# Mutating an antibody Fv against a PIN domain protein

The target is a predicted nucleic acid-binding protein with a PIN domain, from Streptomycetaceae.

Target sequence: MTNTVVLDTGALTAFLVGSDGQAEQIRTEAASNRLAVPFGADLQVSGLLHTLVQQPGLLPEAEAIRALELLRVMQLDRHDTMPLTARTWSLRKFLSPYDAACAALAELLDAELLTTSPAFAAASLSCPIRDLRHPAGDRSLNVKRS

Starting Fv, numbered sequentially along each chain: VH: QVQLQESGPGLVKPSETLSLTCTVSGFSVNDHAVHWVRQAPGKGLEWLGVIRLYGITNYNTPFTSRLTISVDTSKNQFSLKLSSVTAADTAVYYCARRRQGALDHWGQGTLVTVSS VL: EIVLTQSPDFQSVTPKEKVTITCRASQSVNRFLHWYQQKPDQSPKLLIKHVSTLESGIPSRFSGSGSGTDFTLTINSLEAEDAATYYCQQRYSDRLTFGQGTKLEIK

Co-folded model of the target and the binder:
Amino acid sequence: MTNTVVLDTGALTAFLVGSDGQAEQIRTEAASNRLAVPFGADLQVSGLLHTLVQQPGLLPEAEAIRALELLRVMQLDRHDTMPLTARTWSLRKFLSPYDAACAALAELLDAELLTTSPAFAAASLSCPIRDLRHPAGDRSLNVKRS
Amino acid sequence: QVQLQESGPGLVKPSETLSLTCTVSGFSVNDHAVHWVRQAPGKGLEWLGVIRLYGITNYNTPFTSRLTISVDTSKNQFSLKLSSVTAADTAVYYCARRRQGALDHWGQGTLVTVSS
Amino acid sequence: EIVLTQSPDFQSVTPKEKVTITCRASQSVNRFLHWYQQKPDQSPKLLIKHVSTLESGIPSRFSGSGSGTDFTLTINSLEAEDAATYYCQQRYSDRLTFGQGTKLEIK
Repeated sequence: MTNTVVLDTGALTAFLVGSDGQAEQIRTEAASNRLAVPFGADLQVSGLLHTLVQQPGLLPEAEAIRALELLRVMQLDRHDTMPLTARTWSLRKFLSPYDAACAALAELLDAELLTTSPAFAAASLSCPIRDLRHPAGDRSLNVKRS
Repeated sequence: QVQLQESGPGLVKPSETLSLTCTVSGFSVNDHAVHWVRQAPGKGLEWLGVIRLYGITNYNTPFTSRLTISVDTSKNQFSLKLSSVTAADTAVYYCARRRQGALDHWGQGTLVTVSS
Repeated sequence: EIVLTQSPDFQSVTPKEKVTITCRASQSVNRFLHWYQQKPDQSPKLLIKHVSTLESGIPSRFSGSGSGTDFTLTINSLEAEDAATYYCQQRYSDRLTFGQGTKLEIK
């Protein structure tokens, strides 16, 4: 079944604050699908928003505040990570713990993973991956992803 | 190197159970979904079912009452059992790994003939 | 069930020509449409995943396009080794289906 998509931190953040073609594409997917994330997504997004606000010209603070309010009220299925720990561990050489949880959740739900990170393609995942990252040289984020 | 190899008896009598094994290497059975697909002689591809992570199975509707797909993690093997076979079940049977949503590696296939 | 109908069923083609194979789905499959090549007496081989993404090791003369219900596999400048049967496959629903196949022969 493909009516659920899992968002990693970058994709969820772009959904909340993006203003370009990448964000529009993510929002188009959200309009036709249920959105799912592992527990901890709210903290991951808050961390990324903090980093973006600290970088000159990336994100006005007012927009970050608005994004956090949207995150609080949006329909987003939040999933326990405990059933995912064995798979998350097996992915540790390719993905950060939270990214591995996103991948493991997509596999568990038989869902597509929407991401802005190149790291997922290198991992051996059974789920489909939609990599929506900006090319280098766009007004893409200069901050490291977790 | 990712490899899948189907094995089992080439001849099965009508009404009996067809039993096949898919031995894999180059990946763990715990890391990927594996699909079973068959092809009757001279015909197209027919999906039978899948076993996913955590042992979750999904079977094609015509086979739900006859098909069992399982995994043996200690042997790095997948298994297929199809009960109550008829001549219509004569086909080449493939196992295939799912990566990034597509079937990226297929076994060589094994012909099973259902005949008295 | 989502039915995939390929066209044509058969095509006899000359090397170096451009070949186009179509796949029409009975309902939208979004971008969850893949193409496989099967040479005689061989297993299927993944060519293109998600409509247009070429699998590693597949020659650039292969390309895919389309969306929703209408999809196309294109072979630019056919090679003799491309004689095979081609299948589209969807996994938008819980039940995977394949097209009926398109057989290409070299004149």

All structures and effects here are predicted and scored by computer, and none is confirmed by experiment.

Trial 1. VH Q100→D, in CDR-H3, is far inferior by the score to the starting design, which remains the reference. The glutamine hydrogen-bonds to the backbone of target A121, pairs its main chain with L125 and rests against I129. With aspartate, the Fv cannot be placed confidently. A shorter, charged side chain probably suits neither the reach to A121 nor the nonpolar surface of I129.

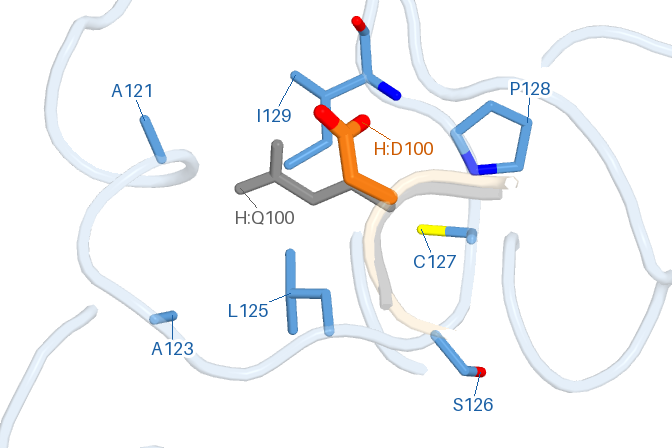
VH Q100→D overlaid on the reference pose, with the old side chain gray, the new one orange and target residues including A121, L125 and I129 blue. Dashes in these pictures mark polar contacts in a single prediction; the text goes by what most predictions agree on, which may be fewer bonds.

Trial 2. VH R99→K, next door, gives a predicted loss and is dropped. Arginine hydrogen-bonds to the backbone of target A121 and A123, while the lysine variant has no reliable pose. Both are positive, so this target loop seems to favor arginine's broad, flat group of hydrogen-bond donors over charge alone.

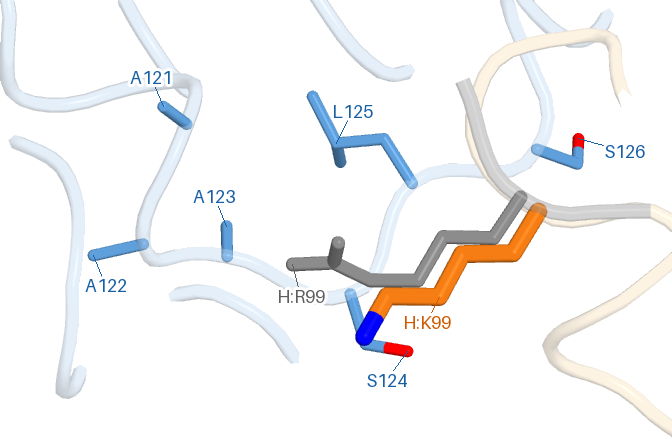
VH R99→K beside the target stretch from A121 to S126.

Trial 3. For VL R91→H, in CDR-L3, the predicted effect is strongly negative, and the reference stands. Arginine makes a salt bridge with D110 in a target loop. Histidine, shorter and mostly neutral, is unlikely to reproduce it, though the variant's structure is too uncertain to show this.

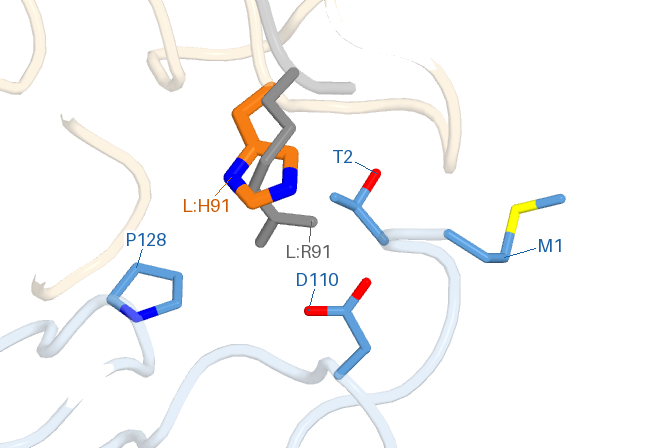
VL R91→H overlaid on the reference pose, near target M1, T2, D110 and P128.

Trial 4. VH R99→N brings a large predicted loss, so arginine stays. No dependable complex emerges. Asparagine can donate hydrogen bonds but may be too short to reach the backbone of target A121 and A123. Lysine's milder loss suggests that length or positive charge preserves part of arginine's contribution.

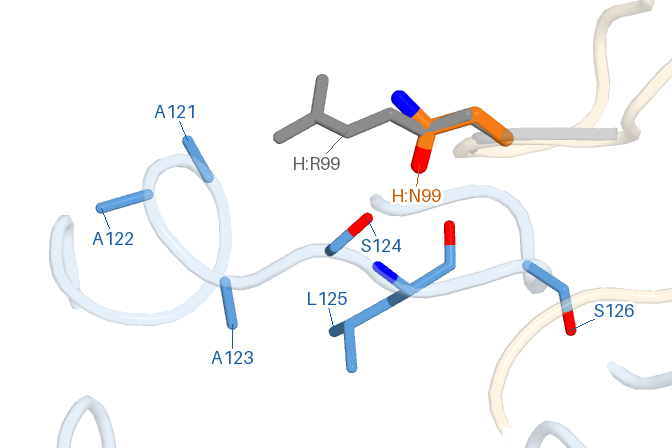
VH R99→N overlaid on the reference pose, beside target A121 through S126.

Trial 5. VL D94→G, in CDR-L3, is superior by the score and becomes the reference. Aspartate lies against target M1, whereas glycine only grazes target D110. Such a faint contact hardly explains the gain. Removing a negative charge near D110 may help, as may glycine's freer backbone.

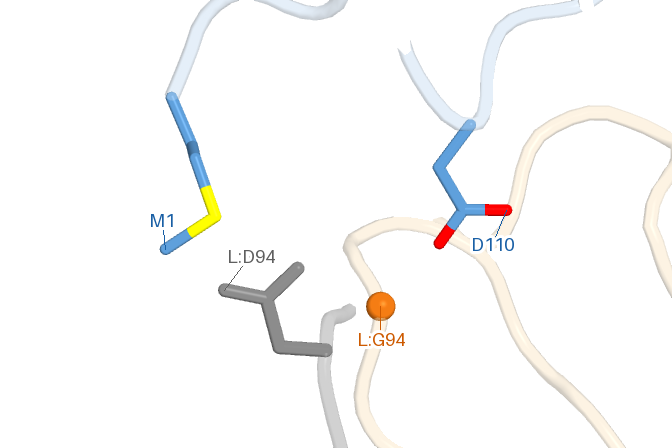
VL D94→G with target M1 and D110.

Trial 6. VH R98→Y, in CDR-H3, is far inferior by the score to the new reference and is discarded. Arginine forms a salt bridge with target D110 and a hydrogen bond to the backbone of S126. The tyrosine variant finds no convincing position on the target. Its bulky, rigid ring may fit poorly between these loops and disturb the bonding to S126.

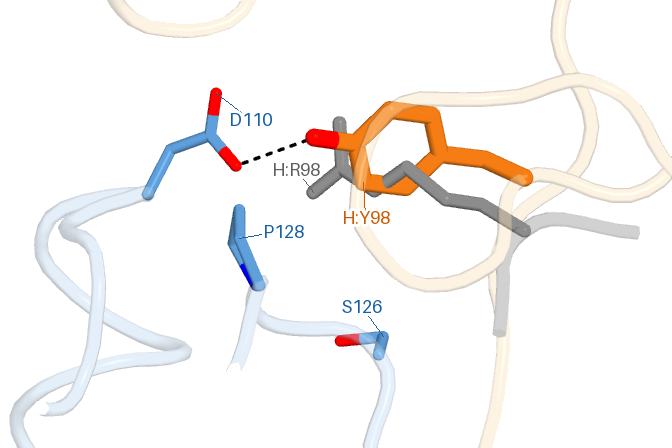
VH R98→Y with target D110, S126 and P128.

Trial 7. VH R97→S, at the base of CDR-H3, has a strongly negative predicted effect and is not kept. Arginine merely brushes target S124, yet serine leaves the whole pose in doubt. The contacts do not explain this; the arginine may support the shape of its own loop.

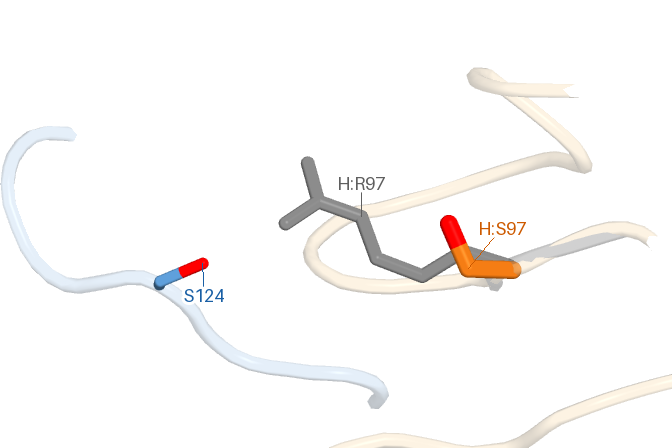
VH R97→S overlaid on the reference pose, next to target S124.

Trial 8. VH R52→N, in CDR-H2, produces a large predicted loss, leaving the reference unchanged. Arginine hydrogen-bonds to the backbone of target L108, near the end of a helix, and lies against D110 in a salt bridge. The variant cannot be modelled with confidence. Short, neutral asparagine presumably lacks the reach and charge to serve both partners.

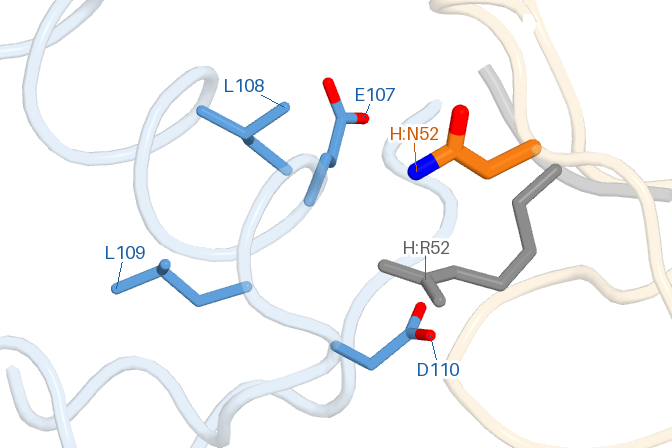
VH R52→N with target E107, L108, L109 and D110.

Trial 9. VL S93→D, in CDR-L3, is about level by the score, and the reference keeps serine. Serine sits against target M1, a contact that aspartate mostly gives up. Packing against the very start of the target chain therefore appears to matter little.

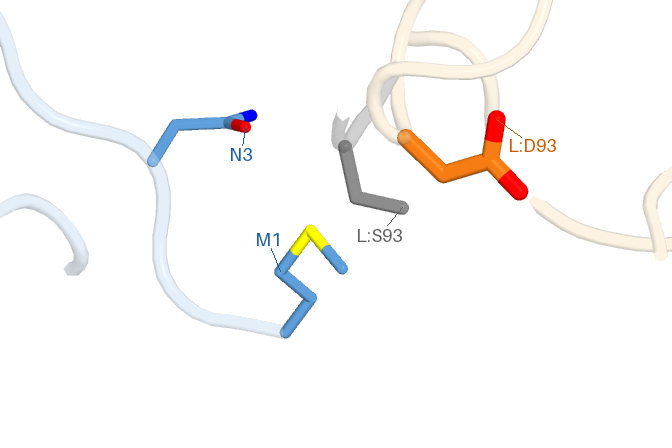
VL S93→D with target M1 and N3.

Trial 10. VL R91→H, now on the reference carrying VL G94, again gives a large predicted loss and is set aside. The arginine that pairs with target D110 is gone, and no trustworthy pose is found. The nearby glycine does not appear to make that salt bridge dispensable.

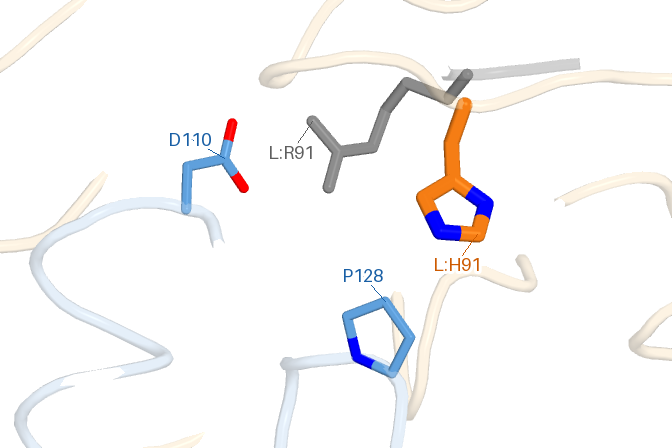
VL R91→H overlaid on the reference pose, with target D110 and P128.

Trial 11. With VH D31→R, in CDR-H1, the predicted effect is strongly negative, so aspartate is retained. It engages R87 on a target helix through a salt bridge, packing and a hydrogen bond from its own backbone. The variant's placement is uncertain, but reversing the charge would plausibly turn attraction into repulsion.

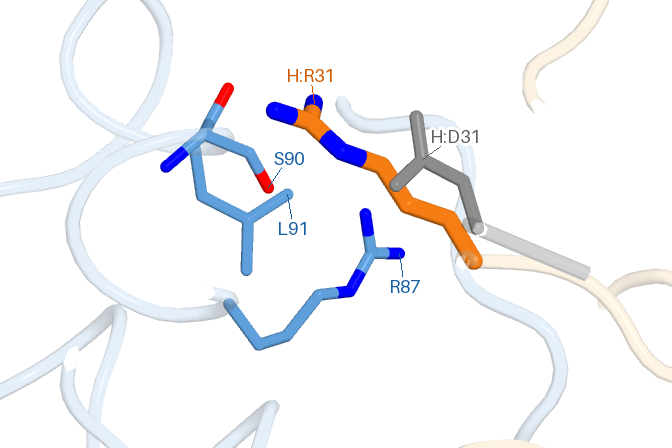
VH D31→R overlaid on the reference pose, near target R87, S90 and L91.

Trial 12. VL R91→S is far inferior by the score, and the reference holds. Small, neutral serine cannot form the salt bridge to target D110, and the complex is again poorly defined. Together with histidine, it points to a need for a long, positive side chain here.

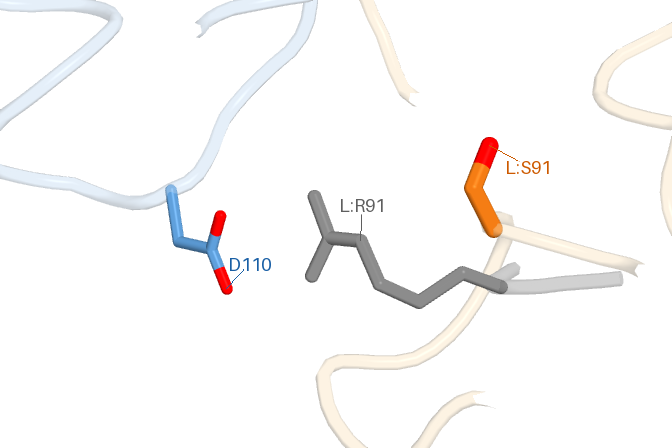
VL R91→S overlaid on the reference pose, beside target D110.

Trial 13. VH Y54→F, in CDR-H2, yields a predicted gain and joins VL G94 in the reference. Tyrosine hydrogen-bonds to the backbone of target P83 and leans on L108. Phenylalanine gives up that bond but nestles among L84, R87, E107 and L108, while VH D31 stops packing against target R87. Without a hydroxyl to satisfy, the ring probably settles more fully into this helical patch of leucines and the nonpolar stems of charged side chains.

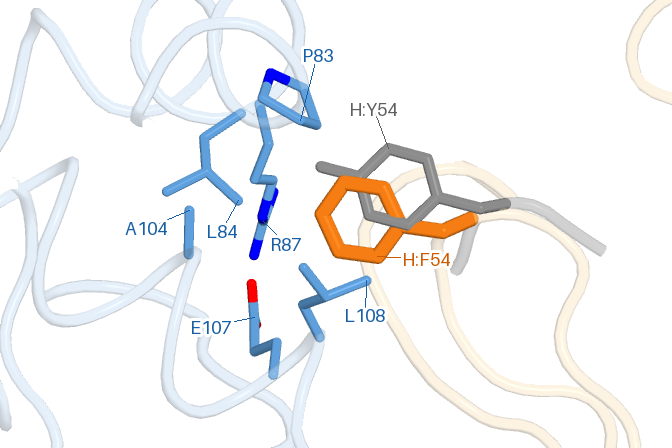
VH Y54→F with target P83, L84, R87, A104, E107 and L108.

Trial 14. VL R91→H, this time with VH F54 present, is inferior by the score and is not adopted. Histidine keeps only a glancing contact with target D110 in place of the salt bridge. The loss is smaller than before, perhaps because the added CDR-H2 packing helps hold the complex in position.

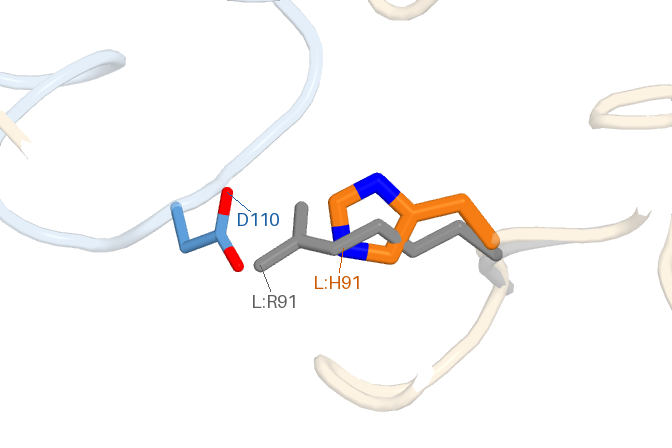
VL R91→H with target D110.

Trial 15. VH R98→Q has a positive predicted effect and becomes the reference. The salt bridge to target D110 disappears, but glutamine keeps the hydrogen bond to the backbone of S126 and bonds further with that serine, partly through its own main chain. The backbones of VH A33 and VH Q100 also gain hydrogen bonds to target S126, while VH H32 loses one to S124. Unlike tyrosine, slim and flexible glutamine seems to let the loops gather around S126. The lost charge may be affordable because VH R52 and VL R91 still pair with target D110.

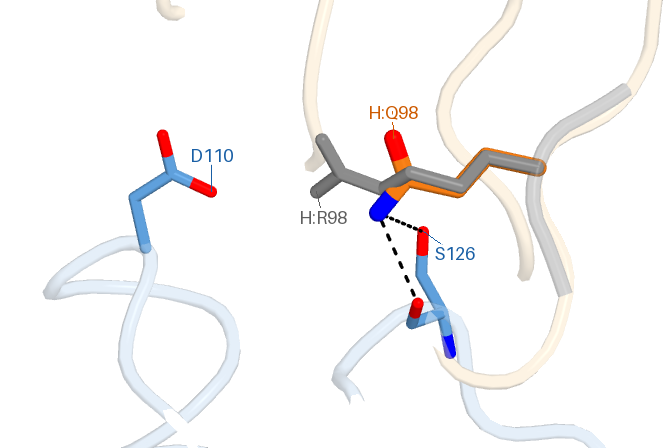
VH R98→Q with target D110 and S126.

The best design overall combines VL D94→G, VH Y54→F and VH R98→Q. It is far superior to the start by the score, and its interface is predicted with confidence.

Final sequence: VH: QVQLQESGPGLVKPSETLSLTCTVSGFSVNDHAVHWVRQAPGKGLEWLGVIRLFGITNYNTPFTSRLTISVDTSKNQFSLKLSSVTAADTAVYYCARQRQGALDHWGQGTLVTVSS VL: EIVLTQSPDFQSVTPKEKVTITCRASQSVNRFLHWYQQKPDQSPKLLIKHVSTLESGIPSRFSGSGSGTDFTLTINSLEAEDAATYYCQQRYSGRLTFGQGTKLEIK

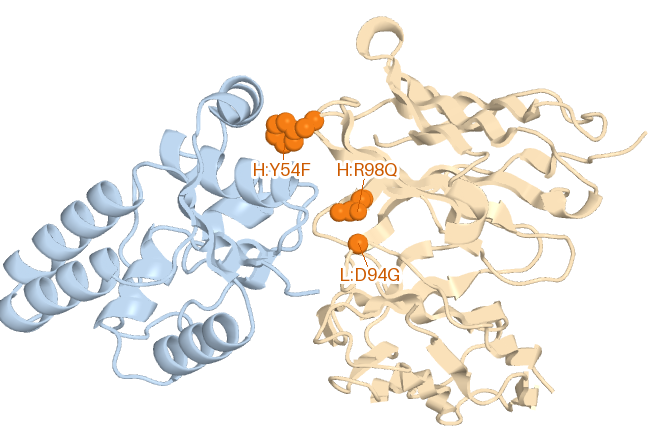
The whole final complex, with the target pale blue, the binder pale orange and the mutated positions VH F54, VH Q98 and VL G94 as orange spheres.

The predictions favor a binder that meets the target stretch from A121 to S126 with hydrogen bonds, many of them to its backbone. CDR-H3 carries these, with arginine at VH 99, glutamines at VH 98 and 100, and the main chain of VH G101. Around that network, the preferred charges complement the target: long, positive arginines at VH 52 and VL 91 for D110, and an acidic residue at VH 31 for R87. The target's helical patch around L84 and L108 favors a nonpolar aromatic ring at VH 54. VL R31 and VL F32 also contact target E112 in the model, though no trial tests their importance.

The predictions argue against shortening VH R52, VH R99, VH Q100 or VL R91, putting a bulky ring at VH 98, or placing a positive charge at VH 31. They also favor keeping VH R97 despite its slight contact, and glycine over aspartate at VL 94. Polar contacts differ in worth: the salt bridge from VH 98 and the hydrogen bond from VH 54 can each be given up with a predicted gain, when the replacement engages the neighboring target residues more fully.